# Designing a nanobody against a Listeria booriae DUF1433 protein

The surface this nanobody covers combines a charged helix near the target's N-terminus, the exposed edge of a nearby strand, and part of a helix near the C-terminus. The target is a DUF1433 domain-containing protein from Listeria booriae. All structures and binding effects here come from computation, not from experiment.

Target sequence: MHNKNVEEEAYWDKQKERITLFLKYNYEGVDKITFEDTYKLPTGTVGIDGYVNDDKELDFSADIDSGMNFEAGGSTSAKLADMSKKEYRVKKKTVSDILKENNSINN

Starting nanobody: QVQLQESGGGLVQPGGSLRLSCSASGSLISLLLAGWYRQALGKQRELVANIVDDKNKLYIDSVKGRFTISRDNAKNMVYLQMNSLKPEDTAVYFCNADVLLSTKKTEVFVYWGQGTQVTVSS

In silico complex, binder last:
């Protein structure tokens, strides 16, 4: 059975998969993601920092509400925001939306 | 460097079946997340299914019950069994893999295959 470290590692592996899906769906040209430090806020929010395509100016913070899985929370640098797909510049698809809806304009 | 190669597309009648295969090549590969996407003519590429392992598979609603994703980690293969095919399933199907090249799991490389055409017409 899993020990405590294996369960925590599995949690972050799952969130990294979800963050990866979010980034490649909402942004153009995401070929590589580098994850950095995790963090925990006093409110119970957890998250992870990172950057895209070996460019630390294409950085993001992915925030996850306590007890939840990553959806779309957090922030991106202005440079990464400029890589938003035209369709998603105003409103990003959440991970749950991506998994429930096709990528067509009829959304 | 990882390369993805799809096969198994073709022309099929409505109600028919196809099995798509995706071969991932490269040394010391750990496929973190694999999946199939499709792009119909004039449409944006959409997710079809993702897989982590045999117990963690996700499908979009329009293919649930008809499509089955699977993977063989020993062979670095990902499969999509497509049953009860409909004209609206007509698209180019792309294999996708999010790949770790290091044991630290700090870097994820996003790879796409070249695509294989699936055409469902009477």
């Amino acid at each position: 059975m899993h020990n405590k470290n294996v369960e925590e590692e599995a949690y972050w592996d799952k969130q990294k998969e979800r963050i990866t899906l979010f980034l490649k769906y909402n942004y153009e040209g995401v070929d590589k993601i580098t994850f950095e430090d995790t963090y925990k806020l006093p409110t119970g929010t957890v998250g992870i920092d990172g950057y895209v395509n070996d460019d630390k100016e294409l950085d993001f913070s992915a925030d996850i509400d306590s007890g939840m899985n990553f959806e779309a929370g957090g922030s991106t640098s202005a440079k990464l925001a400029d890589m938003s797909k035209k369709e998603y510049r105003v409103k990003k698809k959440t991970v749950s939306d991506i998994l429930k809806e096709n990528n067509s304009i009829n959304n | 460097q990882v390369q993805l190669q799809e096969s198994g597309g073709g022309l099929v009648q409505p109600g028919g079946s196809l099995r798509l295969s995706c071969s991932a090549s490269g040394s010391l590969i750990s496929l973190l997340l694999a999946g199939w996407y499709r792009q119909a003519l004039g449409k944006q590429r959409e997710l079809v299914a993702n897989i982590v392992d045999d117990k963690n598979k996700l499908y979009i609603d329009s293919v649930k019950g008809r499509f089955t994703i699977s993977r063989d980690n020993a062979k670095n293969m990902v499969y999509l069994q497509m049953n009860s095919l409909k004209p609206e399933d007509t698209a180019v199907y792309f294999c996708n893999a999010d790949v770790l090249l290091s044991t630290k799991k700090t870097e994820v490389f996003v790879y796409w295959g070249q695509g294989t055409q699936v055409t469902v017409s009477s």

Numbering runs sequentially along each chain and follows no antibody scheme. Every substitution is in the binder, and each design is compared with the baseline, the best design up to that point.

## Design 1

What happens with N50->V in CDR2 plus E107->G and V108->I in CDR3? The design ranks lower. In the baseline, N50 grazes target L21, E107 forms a salt bridge with target K32, and V108 hydrogen-bonds through its backbone to target I33. Glycine removes a charge and may loosen this stretch, but the variant has no reliable pose to confirm that.

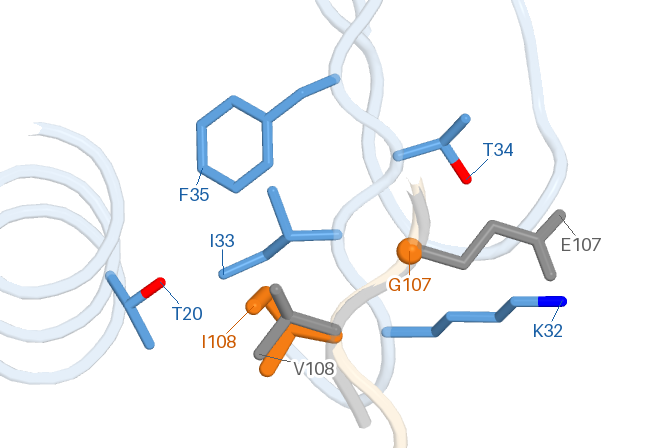
V108->I and E107->G near target K32, I33 and F35, with old side chains gray, new ones orange and target residues blue. Dashes in these pictures mark polar contacts in a single prediction; the text goes by what most predictions agree on, which may be fewer bonds.

## Design 2

How do K105->Y, V108->S and V110->K fare together in CDR3? They are predicted to be strongly deleterious. Tyrosine cannot keep K105's salt bridges to target E9 and D13, and serine offers target F35 less nonpolar surface than V108 does. Lysine at 110, beside target D31, also brings positive charge near target K24. The binder's placement becomes uncertain, and any of these could be responsible.

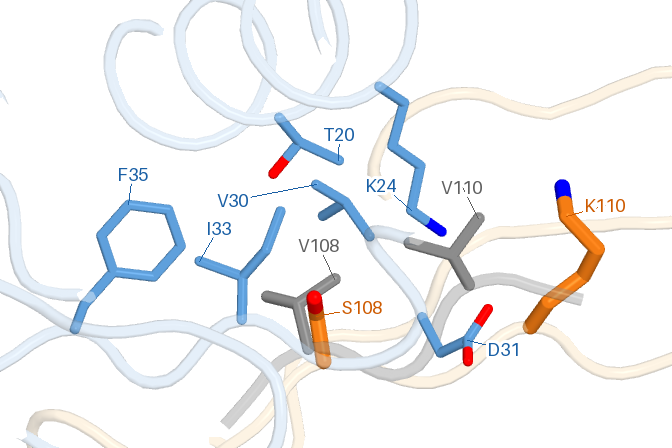
V110->K and V108->S near target K24, D31, I33 and F35.

## Design 3

What follows from L32->T in CDR1, Y59->L in CDR2 and V108->F in CDR3? This design ranks far worse. L32 rests against target E17, while Y59 has no lasting contact. Threonine shortens the side chain at 32, and phenylalanine may crowd target F35, though no dependable pose emerges to test either idea.

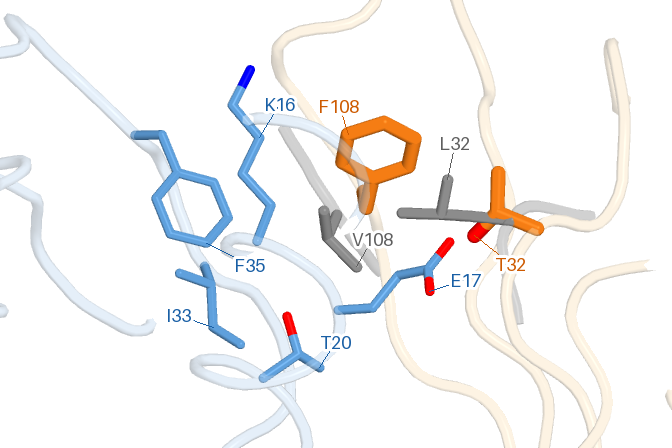
V108->F and L32->T laid onto the baseline pose, near target E17, I33 and F35.

## Design 4

What does D98->N in CDR3 do alone? It is predicted to impair binding. D98 lies against target T20 and forms a salt bridge with target K24. Asparagine keeps the shape but drops the charge, which may matter in this particular baseline; the model no longer settles on a pose.

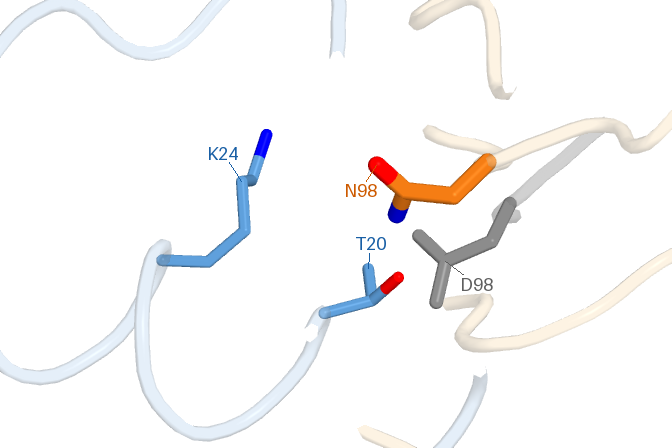
D98->N beside target T20 and K24.

## Design 5

How does L33->K in CDR1 compare? It ranks much lower, with no well-defined complex. L33 has no consistent target contact in the baseline, so lost contacts do not explain this. Leucine may support the loop's shape, or the space near target L21 may be too nonpolar for a charge.

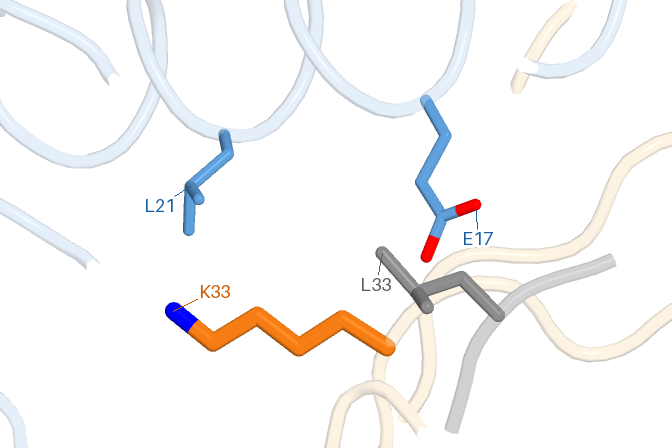
L33->K near target E17 and L21.

## Design 6

What comes of V52->L and N56->R in CDR2 with T106->N in CDR3? The set is predicted to be beneficial and becomes the baseline. V52 only brushes target E17, whereas the longer leucine fits against both E17 and target L99. N106 keeps the backbone pairing with target F35 and adds a hydrogen bond to that residue's backbone. The backbones of binder L33 and D53 also gain hydrogen bonds to E17.

R56 sits near the like charge of target R18, where N56 made no regular contact. Better filling at 52 is a plausible source of the gain, but the substitutions are not tested separately.

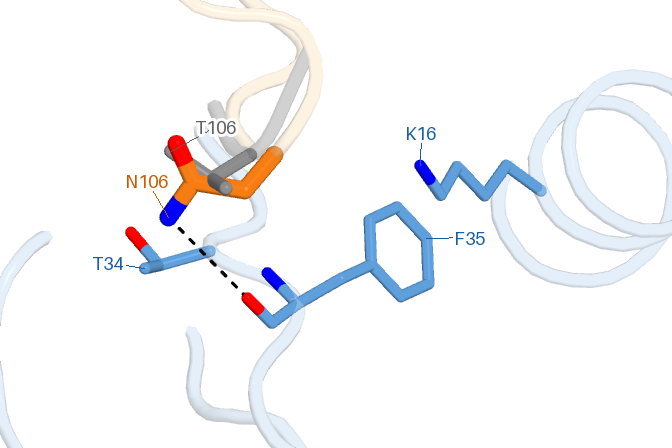
T106->N beside target K16, T34 and F35.

## Design 7

What is the effect of K57->S in CDR2? It is predicted to be neutral, and the baseline stays. Lysine skims target I105, while serine hydrogen-bonds to target N106. Meanwhile, binder framework residue K64 loses contact with target N103. The changes may cancel, or this edge of the interface may matter little.

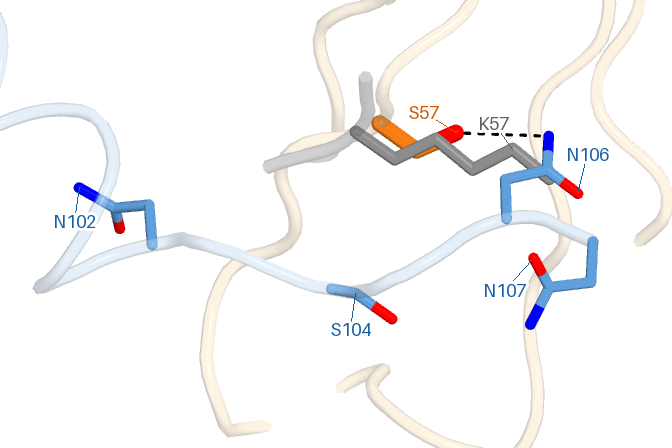
K57->S near target N102, S104, N106 and N107.

## Design 8

How does CDR2 respond to R56->L, K57->E and L58->T? The design ranks worse. L56 removes the like-charge pairing with target R18, but it and E57 only skim the target's tail. T58 still meets target L99, with a smaller, more polar side chain.

Binder L47 gains contact with target Y25, but binder D53 loses its hydrogen bond to target E17, K64 leaves target N103, and K105 loses its salt bridge to target D13. Such scattered changes suggest that the whole binder shifts.

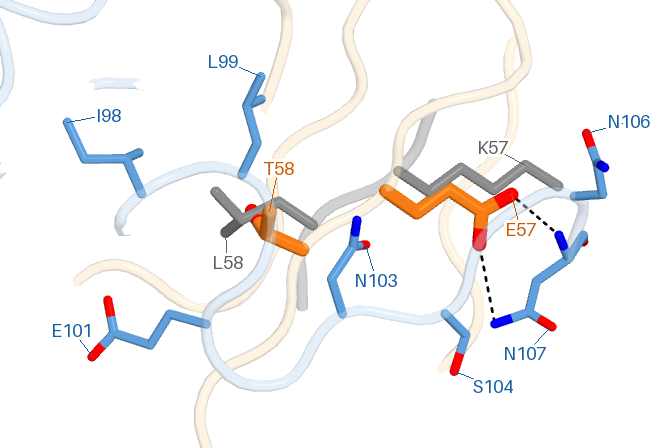
L58->T and K57->E near target I98, L99, N103 and S104.

## Design 9

What about L32->E in CDR1 with N96->H and F109->N in CDR3? They are predicted to impair binding severely. Glutamate at 32 could repel target E17, histidine may disturb N96's hydrogen bond to target K24, and asparagine removes the ring lying against target K32. With no trustworthy pose, these remain possibilities.

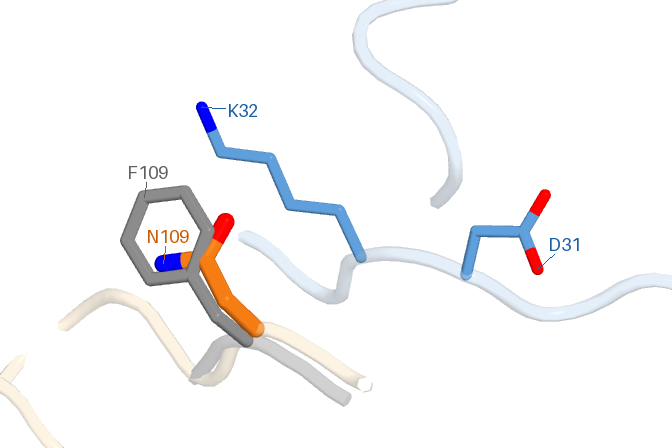
F109->N beside target D31 and K32.

## Design 10

Where do N96->R and V108->I in CDR3 leave the design? It ranks far lower and cannot be placed reliably. Arginine puts a positive charge where N96 hydrogen-bonds to target K24, and isoleucine adds bulk beside target F35. Isoleucine has now appeared in two lower-ranking designs, though never alone.

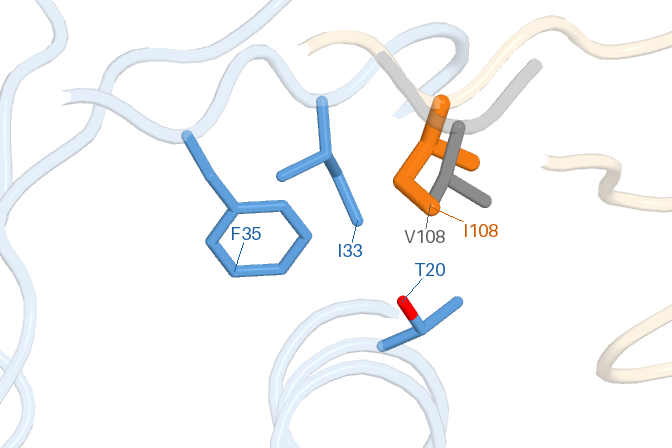
V108->I near target T20, I33 and F35.

## Design 11

What does E107->W in CDR3 change? It is predicted to be highly deleterious. E107 touches target K32 and T34 and forms a salt bridge with K32, despite the nearby negative charge of target D54. Tryptophan, like the earlier glycine, cannot make that bridge. Its loss is a likely cost, although the new pose is unresolved.

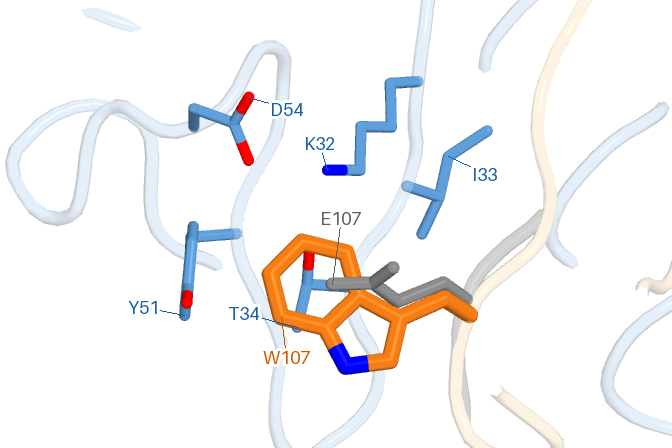
E107->W laid onto the baseline pose, near target K32, T34 and D54.

## Design 12

How does V108->L in CDR3 perform by itself? It ranks far worse, and no clear binding mode remains. V108 pairs its backbone with target I33 and nestles against target F35. Valine is compact and branches close to the backbone, which suits strands. Since designs with isoleucine, serine and phenylalanine also rank lower, both size and shape probably matter, but only leucine is tested alone.

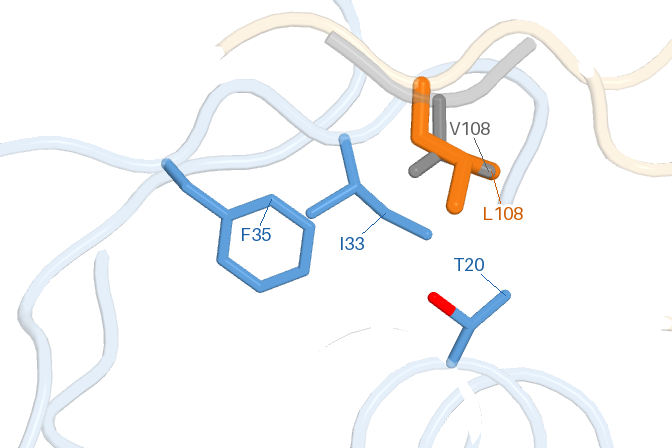
V108->L near target T20, I33 and F35.

## Design 13

What results from A34->M in CDR1, K57->A in CDR2 and D98->N in CDR3? The combination is predicted to improve binding and is carried forward. Neither residue at 34 holds a target contact, and A57 merely grazes target L99 and N103. N98 stays against target T20 and trades the salt bridge with target K24 for a hydrogen bond.

Binder R56 gains contact with target L99, and L58 with target L21. Binder N96 loses its hydrogen bond to K24, N106 loses its extra one to target F35, and K64 leaves N103. D98->N ranks lower alone in design 4, so either its effect depends on context or the other substitutions outweigh it.

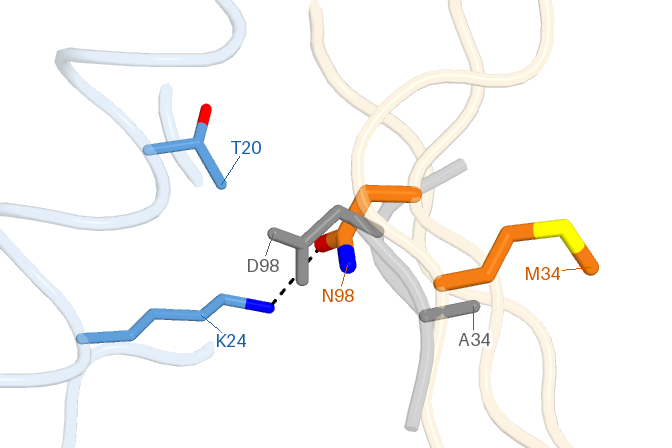
D98->N and A34->M, with target T20 and K24.

## Design 14

How do L32->W and L33->H in CDR1 rank? They rank much worse, leaving the pose undetermined. In this baseline L32 leans on target E17, while L33 hydrogen-bonds to E17 through its backbone and touches target L21. Rings may fit poorly against this helix, and histidine, like lysine before it, makes position 33 more polar.

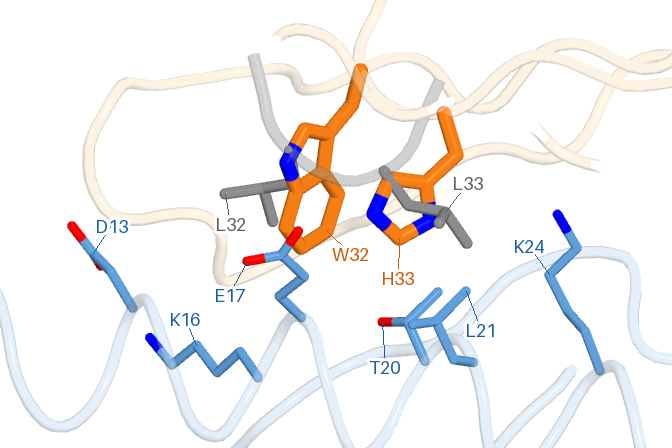
L32->W and L33->H near target E17, T20 and L21.

## Design 15

What happens when L32->I in CDR1 joins L52->I and L58->W in CDR2? The predicted effect is strongly deleterious. L32 and L52 both meet target E17, L52 also reaches target L99, and L58 lies among target L21, L99 and N102. Isoleucine moves the branch point and tryptophan adds bulk, so shape may be the problem, but there is no credible pose to inspect.

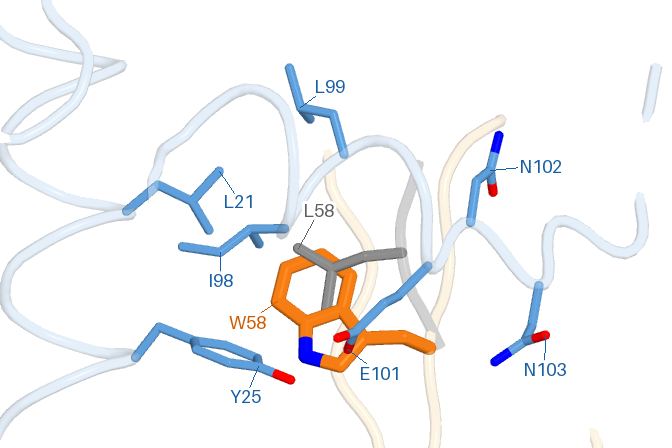
L58->W near target L21, Y25, L99 and N102.

## Design 16

What does V110->S in CDR3 bring? It is predicted to improve binding greatly and becomes the baseline. By this stage, V110 only brushes target K24 and D31. Serine hydrogen-bonds to K24, settles against D31 and restores the backbone pairing with D31 seen in the starting design.

Binder N98 also gains contact with K24, and K105 with target D13, while E107 is no longer close to target D54. A small hydroxyl side chain appears to suit this charged spot better than valine or the long, positive lysine of design 2.

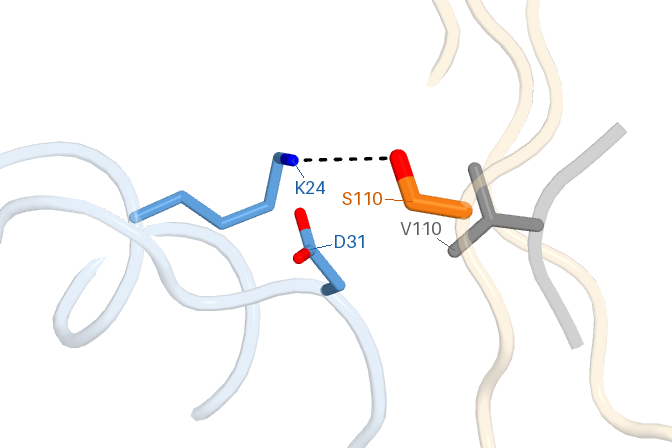
V110->S beside target K24 and D31.

## Design 17

How do T103->P and F109->I in CDR3 fare? The design ranks higher, and both are kept. Position 103 has no persistent target contact before or after, though proline may stiffen the loop. I109 keeps phenylalanine's contact with target K32, and its branching may favor a strand. Binder L33 gains contacts with target E17 and T20, and L58 with target Y25. Neither substitution can be credited alone.

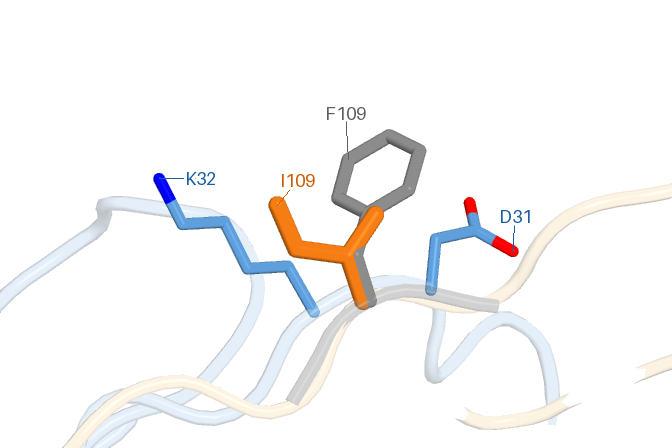
F109->I beside target D31 and K32.

## What this target wants from a binder

Design 17 is the best overall, ranking far above the start with a confidently predicted interface. It carries A34->M, V52->L, N56->R, K57->A, D98->N, T103->P, T106->N, F109->I and V110->S.

Final nanobody: QVQLQESGGGLVQPGGSLRLSCSASGSLISLLLMGWYRQALGKQRELVANILDDKRALYIDSVKGRFTISRDNAKNMVYLQMNSLKPEDTAVYFCNANVLLSPKKNEVISYWGQGTQVTVSS

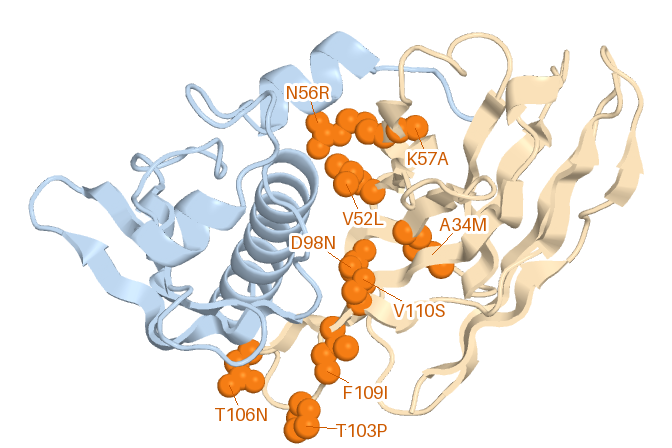
The whole final complex, with the target pale blue, the binder pale orange and side chains that differ from the start as orange spheres.

The predictions favor a CDR3 strand in which binder residues 106, 108 and 110 pair their backbones with target F35, I33 and D31. Along it, they favor glutamate at 107 for target K32, valine at 108 against F35, a nonpolar side chain at 109, and serine at 110 for target K24. Binder K105 complements target E9 and D13, while position 98 can meet K24 with aspartate or, in the later designs, asparagine.

Against the helices, the predictions favor leucines at binder positions 32, 33, 52 and 58, covering target E17, L21, Y25 and L99, though only 33 is tested alone. Position 57 appears tolerant.

The predictions most clearly disfavor lysine at 33, tryptophan at 107 and leucine at 108. Evidence from combined substitutions also argues against bulky rings at 32 and 58, and against positive charge at 96 and 110, near target K24.